Reshaping a nanobody against a helix-turn-helix protein

The starting design is a 126-residue nanobody that meets its target, a DNA binding helix-turn-helix (HTH) domain-containing protein from unclassified Acidobacteriota, almost entirely through its third binding loop, CDR3. All structures here are computed, and each effect comes from how a modelled interface is rated, with nothing measured.

Target sequence: MKENLHQFVDKMIQSDFTVTETLELVEKVYIEKVLNYHKQNVSAAAKTMQIHRNTLMRKIKSLGIRE

Starting nanobody: EVQLVESGGGLVQPGGSLRLSCAASGRTSSLKAMAWFRQAPGQEREFVAGIRLSDGKTLYADSVRGRFTNSRDNSKNTLYLQMNSLRAEDTAVYYCAAMNLSVFTKDIFEEMFSYWGQGTLVTVSS

The two are predicted to dock like this:
């Protein structure tokens, strides 16, 4: 658990990702997984994430998440 | 949505050349980068070549550097991969991919890309 987080961050640093770029990738993957859990139901995903549906829709568009 | 369609795959002898095309359509204005990945049987998909759409900066996997060239047409809706000096190890299904993420550094990961084509097969037979 702790080792996995450290290995991921080490990889991002070694690949010359900035903190902002690293967080953007993490957010993309996180949202993709929550959407998959809810079978692409945006309202249900937004509820799980404790954010407004409109906020999630904006993130999906800006991150280029499919659907 | 963005749709990507690859073409140009086929059978070629070692040392030969092929040119792959990827036509992008749909909401392409938010795309930040496009890339080619490839997957040989039993292998994970690997990065081949990428291009940052804002300025045309290109990145290549070490295994193809000097042999493959990314380019795009003036409309920026079509990405090309010129493959020269082909080897048996280049045999794979080649995928076009695109993303909205702004990161474009020395390492390009499959997880960065949201839009994928169906793939075009390149076979280099000895």

Numbering is sequential along each chain, with no antibody scheme applied. The binder's L101 lies against target residues E24, L25, K28 and L63, its V103 against F17 and E21, and its F109 against K11, M12, S15 and F17. Binder residues T105, K106 and D107 hydrogen-bond to the target's Q14 and S15, and K106 also forms a salt bridge with D16. The binder's E111 bonds to the target's K28, while N100, S114 and Y115 bond to the target backbone at K61 and G64.

Each trial makes one change to the reference, the best design so far, which at first is the starting design. Changed positions belong to the binder and lie in CDR3 unless noted.

What does S to R at position 102 do? It is expected to make little difference, so serine stays. Serine only grazes the target's E24, whereas arginine forms a salt bridge with it. The attraction may be offset by the cost of immobilizing a long side chain and drawing both charges out of water.

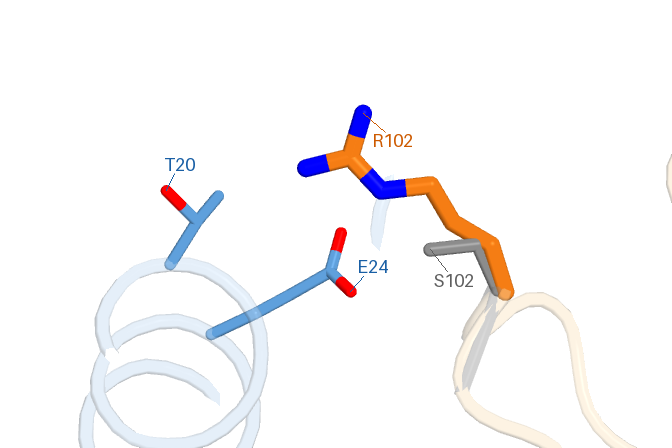
S to R at position 102 near target T20 and E24, with the old side chain gray, the new one orange and target residues blue. Here and below, any dashes link polar atoms that lie close in one sampled model; some don't hold up in repeat predictions, and the text doesn't count them.

How does S to R at position 114 fare? This change is expected to hurt badly and is dropped. Serine hydrogen-bonds to the backbone of the target's G64, and with arginine the nanobody has no reliable placement. A long, charged side chain may not fit so close to the target's main chain.

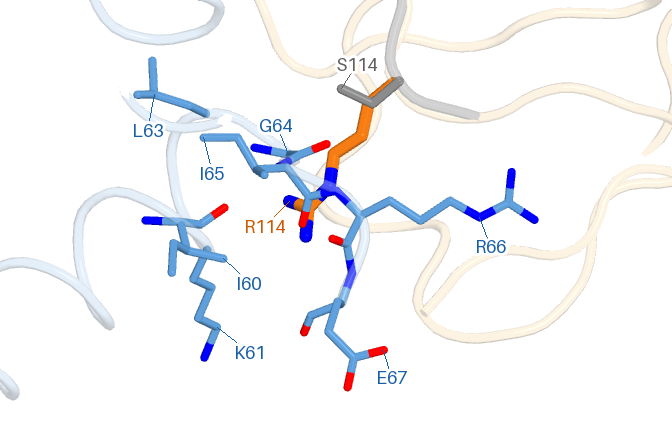
S to R at position 114, laid onto the earlier design's pose, near target K61, G64 and R66.

What follows from E to D at position 111? It is expected to hurt greatly, and glutamate remains. Glutamate bonds to the target's K28 through its own backbone, which aspartate shares, yet the variant's binding arrangement is uncertain. That contact does not explain the loss; the shorter side chain might favor another loop shape.

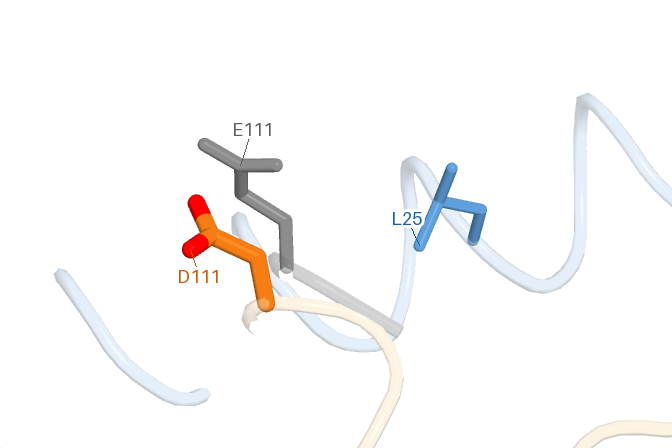
E to D at position 111, with target L25.

What about F to E at position 113? The design is expected to be badly hurt, so the reference stands. Phenylalanine only brushes the target's K28, but with glutamate no dependable complex emerges. So light a contact hardly accounts for this, and the ring may instead support the fold of CDR3.

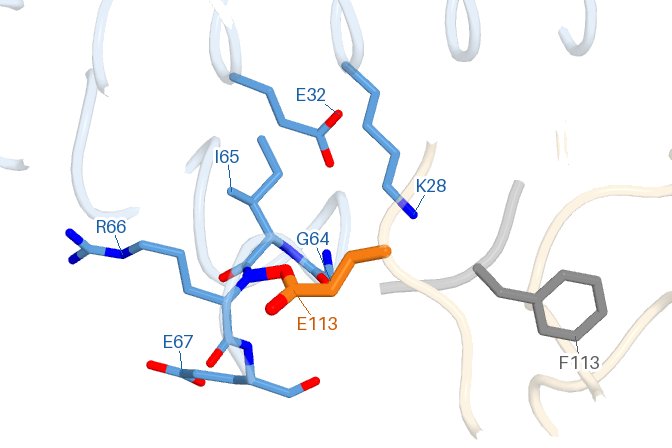
F to E at position 113, with target K28, E32 and R66.

What is the effect of F to T at position 109? It is expected to hurt severely and is set aside. Phenylalanine rests against the target's M12 and F17, flanked by K11 and S15, while the threonine variant cannot be placed with confidence. A small, partly polar side chain probably covers too little of this hydrophobic patch.

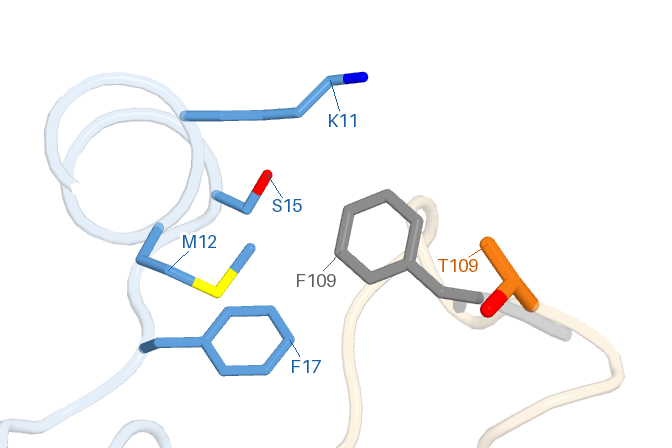
F to T at position 109, with target K11, M12, S15 and F17.

How does L to I at position 101 turn out? This is expected to hurt, and leucine is retained. Leucine nestles among the target's L25, L63, E24 and K28, whereas isoleucine leaves the docking uncertain. The two are equal in size and similarly hydrophobic, so isoleucine's branch nearer the backbone probably gives it a poorer shape for this site.

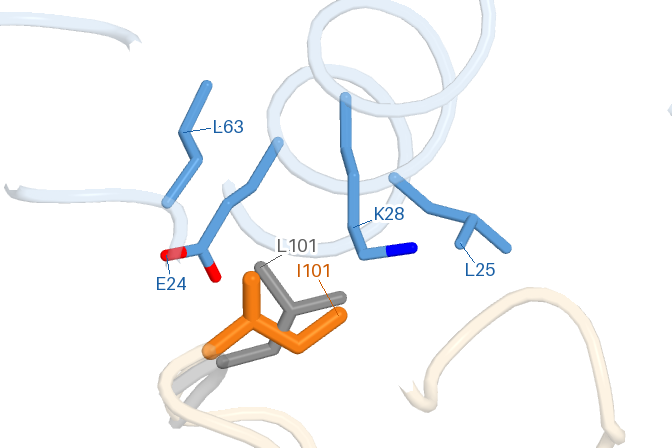
L to I at position 101, with target E24, L25, K28 and L63.

What happens with G in place of phenylalanine, that is, F to G at position 109? It is expected to hurt a great deal, and the reference is unchanged. No side chain remains to cover the target's M12 and F17, and no trustworthy complex is predicted. As with threonine, lost hydrophobic contact is the likely cause.

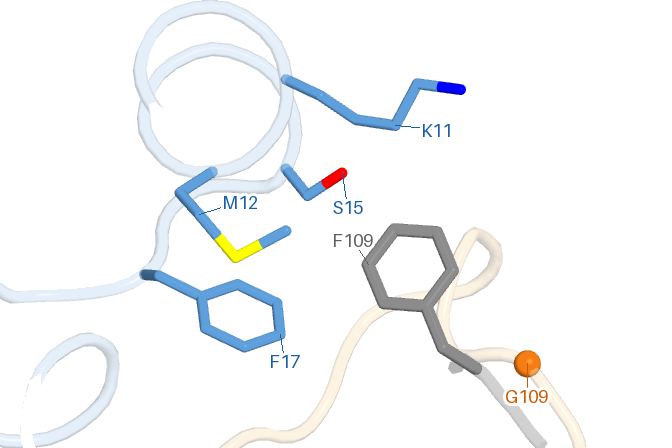
F to G at position 109, with target K11, M12, S15 and F17.

Where does V to N at position 103 lead? The change is expected to hurt and is not kept. Valine lies against the target's F17 and E21, but with asparagine the nanobody's position is unresolved. A polar amide, which needs hydrogen-bond partners once out of water, may be a poor neighbor for the F17 ring.

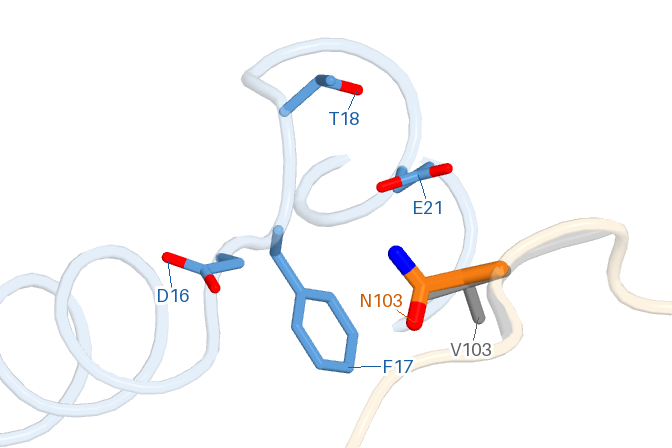
V to N at position 103, laid onto the earlier design's pose, with target F17 and E21.

What does F to W at position 109 bring? It is expected to hurt, though less than threonine or glycine, so phenylalanine stays. Tryptophan could offer the target's M12 and F17 an aromatic face, yet the variant's placement is unreliable. With both smaller and larger residues losing, the patch seems to suit a ring of phenylalanine's size.

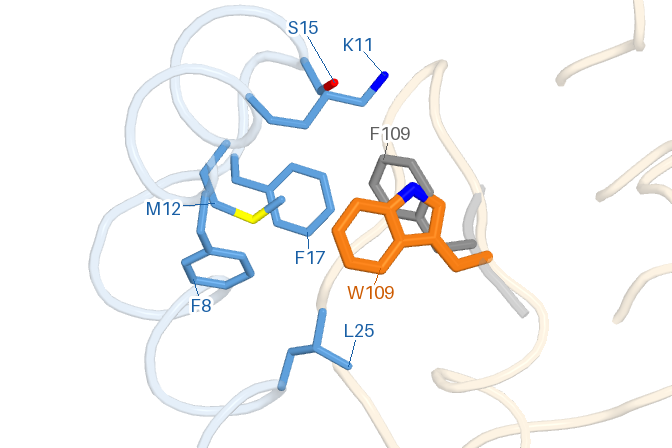
F to W at position 109, with target K11, M12, S15 and F17.

How does S to G at position 114 compare? This is expected to help greatly, and the variant becomes the reference. Serine's hydrogen bond to the target's G64 gives way to light contact with K28, E32, G64 and R66. Elsewhere, the binder's R27 comes to rest against the target's K61 despite their like charges, and L101 loses contact with E24. These shifts do not readily explain the gain; glycine may relieve crowding or allow a more favorable backbone bend.

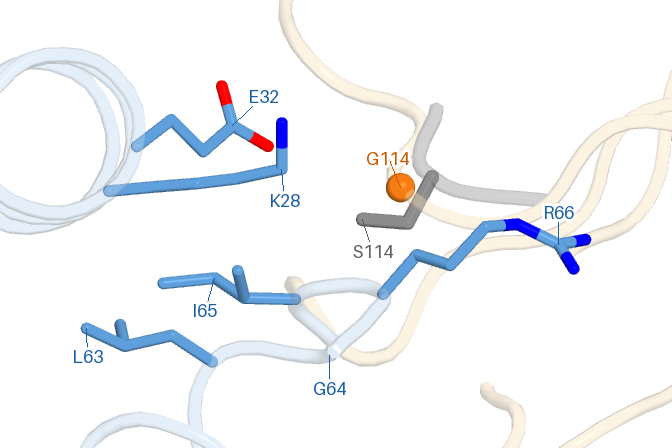
S to G at position 114, with target K28, E32, G64 and R66.

What comes of T to G at position 105? It is expected to hurt heavily, and threonine is kept. Threonine hydrogen-bonds to the backbone of the target's S15 and leans against D16, while the glycine variant finds no convincing fit. Removing this side chain probably costs contact and loosens a stretch of loop that needs to hold its shape.

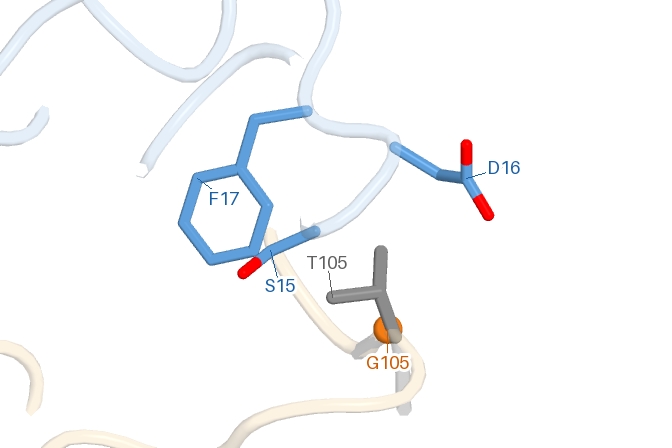
T to G at position 105, with target S15, D16 and F17.

What is the result of F to K at position 113? This change is expected to hurt badly and is discarded. Phenylalanine's faint contact with the target's K28 is replaced by an uncertain complex. Since both a negative and a positive residue lose here, the missing hydrophobic ring is a likelier cause than the sign of the charge.

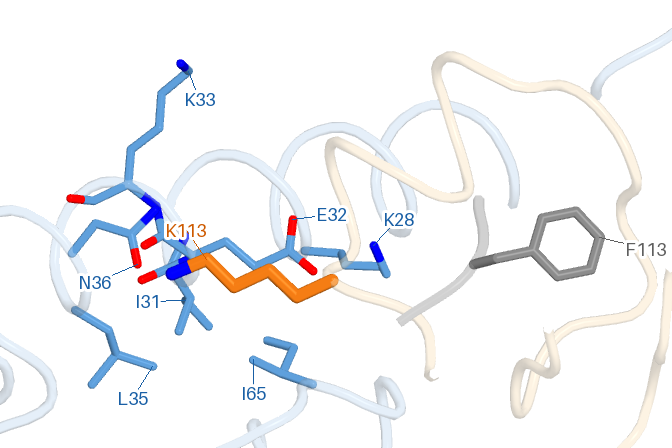
F to K at position 113, laid onto the earlier design's pose, with target K28, E32 and I65.

How does the design respond to G to A at position 114? It is expected to be hurt sharply, so glycine remains. Glycine skims the target's K28, E32, G64 and R66, and one added methyl group leaves the docking in doubt. This fits a cramped site or a demanding backbone bend, where the original serine may have partly compensated with its hydrogen bond.

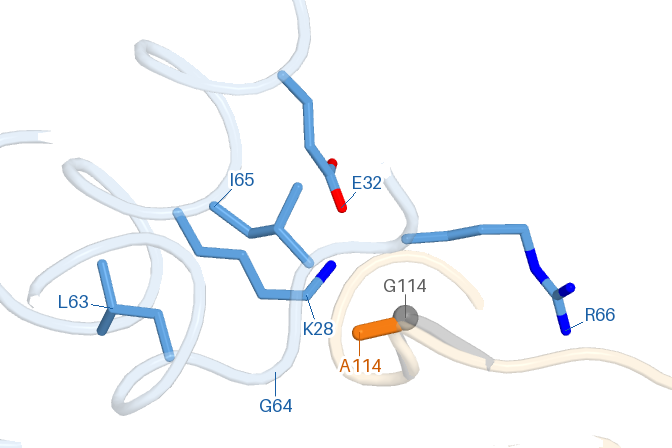
G to A at position 114, laid onto the earlier design's pose, with target K28, E32, G64 and R66.

What does Y to I at position 115 do? The change is expected to hurt, and tyrosine stays. Tyrosine lies against the target's G64, whereas isoleucine only skims G64 and R66, and the binder's R27 no longer rests on K61. A flat ring probably covers the exposed backbone of a glycine better than a branched side chain can.

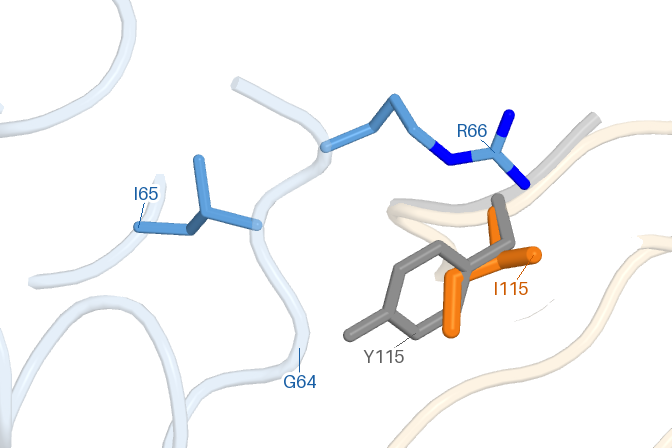
Y to I at position 115, with target G64, I65 and R66.

What about R to Y at position 27, in CDR1? It is expected to have little effect, so the reference keeps arginine. Both residues lie against the target's K61, and tyrosine replaces the pairing of like charges with a hydrogen bond. That looks favorable, but the contact may be too exposed to water to count for much.

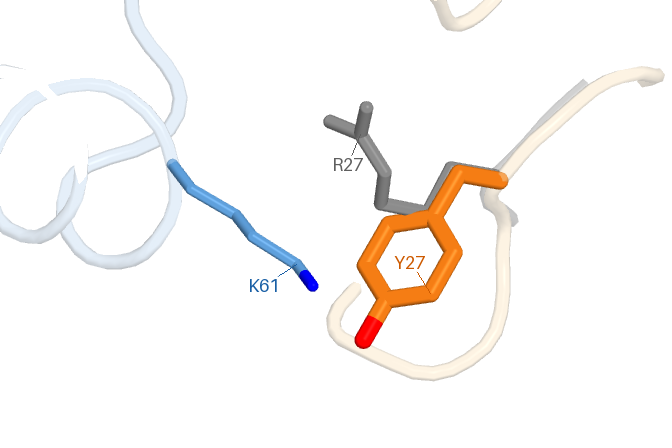
R to Y at position 27, with target K61.

How does V to A at position 103 fare? It is expected to help, and this design, which also carries G114, becomes the reference. Alanine still touches the target's F17 and E21. The binder's L101 regains contact with E24, and S102 now hydrogen-bonds to E24 through both backbone and side chain, although R27 no longer rests on K61. A smaller nonpolar residue seems to let the loop settle closer to the helix, which the larger, polar asparagine would not be likely to allow.

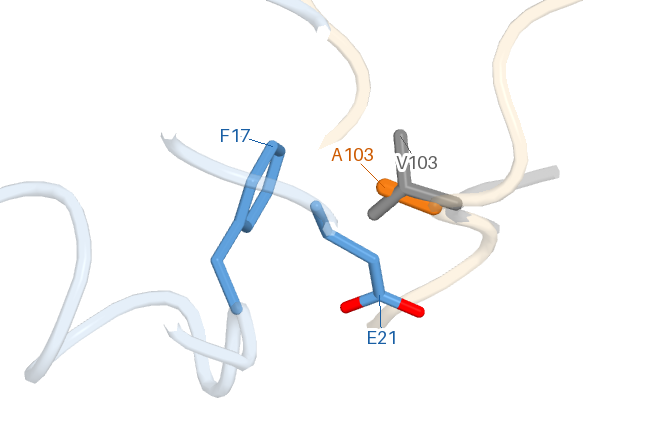
V to A at position 103, with target F17 and E21.

What follows from D to Y at position 107? This is expected to hurt, and aspartate is retained. Tyrosine keeps contact with the target's S15 but loses aspartate's hydrogen bond to it. The salt bridge between binder K106 and target D16, absent from the current reference, reappears without rescuing the design. A short polar partner appears to suit S15 better than a bulky ring.

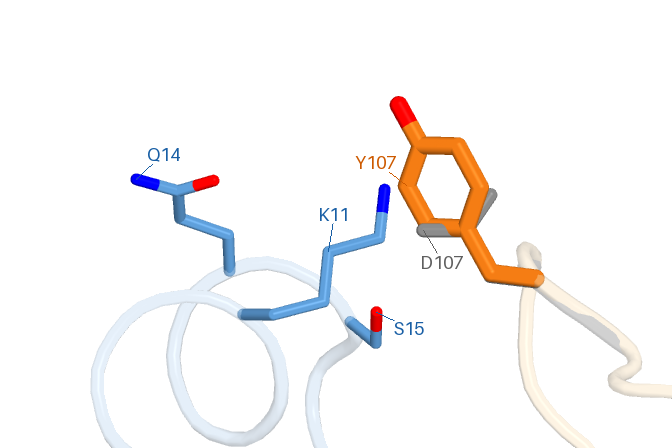
D to Y at position 107, with target K11, Q14 and S15.

What is the effect of S to T at position 102? It is expected neither to help nor to hurt appreciably, so serine remains. Threonine preserves the backbone and side-chain hydrogen bonds to the target's E24. Both residues carry a hydroxyl, and the extra methyl group apparently adds little.

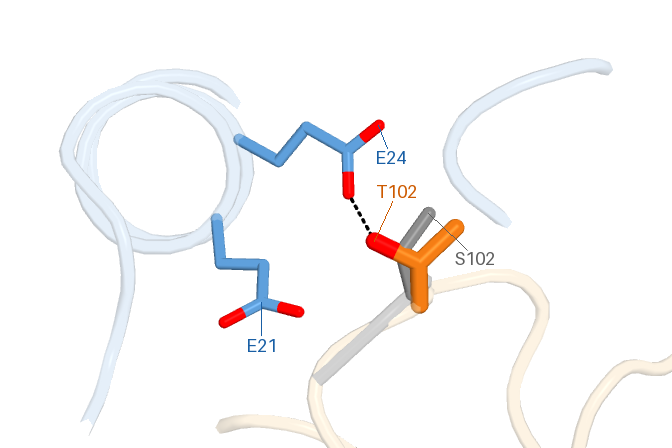
S to T at position 102, with target E21 and E24.

How does K to Y at position 106 turn out? It is expected to hurt severely, and lysine stays. Lysine hydrogen-bonds to the backbone of the target's Q14, while the tyrosine variant has no dependable placement. A flexible, positive side chain may suit this helix end and the nearby acidic D16 better than a rigid, neutral ring.

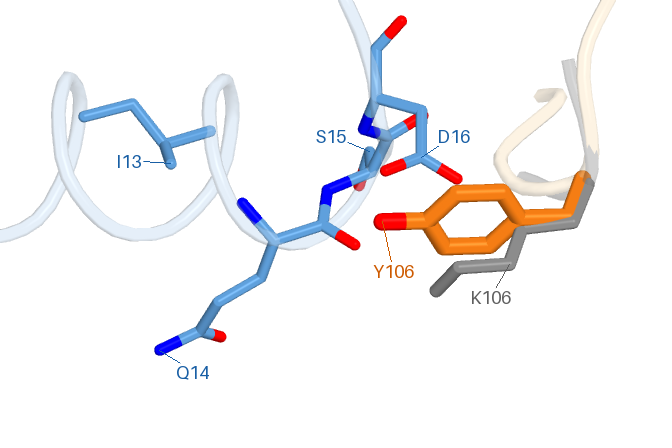
K to Y at position 106, laid onto the earlier design's pose, with target Q14, S15 and D16.

The best design overall carries S to G at position 114 and V to A at position 103. Its interface is confidently modelled and is predicted to be far better than that of the starting design.

Final nanobody: EVQLVESGGGLVQPGGSLRLSCAASGRTSSLKAMAWFRQAPGQEREFVAGIRLSDGKTLYADSVRGRFTNSRDNSKNTLYLQMNSLRAEDTAVYYCAAMNLSAFTKDIFEEMFGYWGQGTLVTVSS

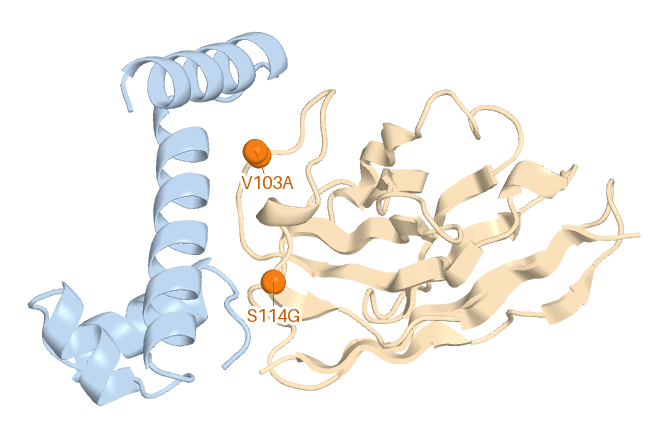
The whole final complex, with the target pale blue, the binder pale orange and the side chains that differ from the start as orange spheres.

The predictions favor a CDR3 with closely fitted hydrophobic anchors: phenylalanine at position 109 over the target's M12 and F17, and leucine at 101 against L25 and L63. They also favor tyrosine at 115 over the target's G64, and phenylalanine at 113, perhaps for the sake of the loop itself. Two positions do best when small, with alanine at 103 beside the target's F17 and E21, and glycine at 114 near G64.

Around the target's Q14, S15 and D16, the predictions favor keeping the hydrogen-bonding run of T105, K106 and D107, and glutamate is preferred to aspartate at binder position 111. Positions 102 and 27 are more forgiving, though a new salt bridge or hydrogen bond there brings no expected gain by itself. The changes to avoid are resizing the ring at 109, moving the branch at 101, putting an amide at 103 or a charge at 113, adding a side chain at 114, stripping the one at 105, placing tyrosine at 106 or 107, and trading the ring at 115 for a branched chain.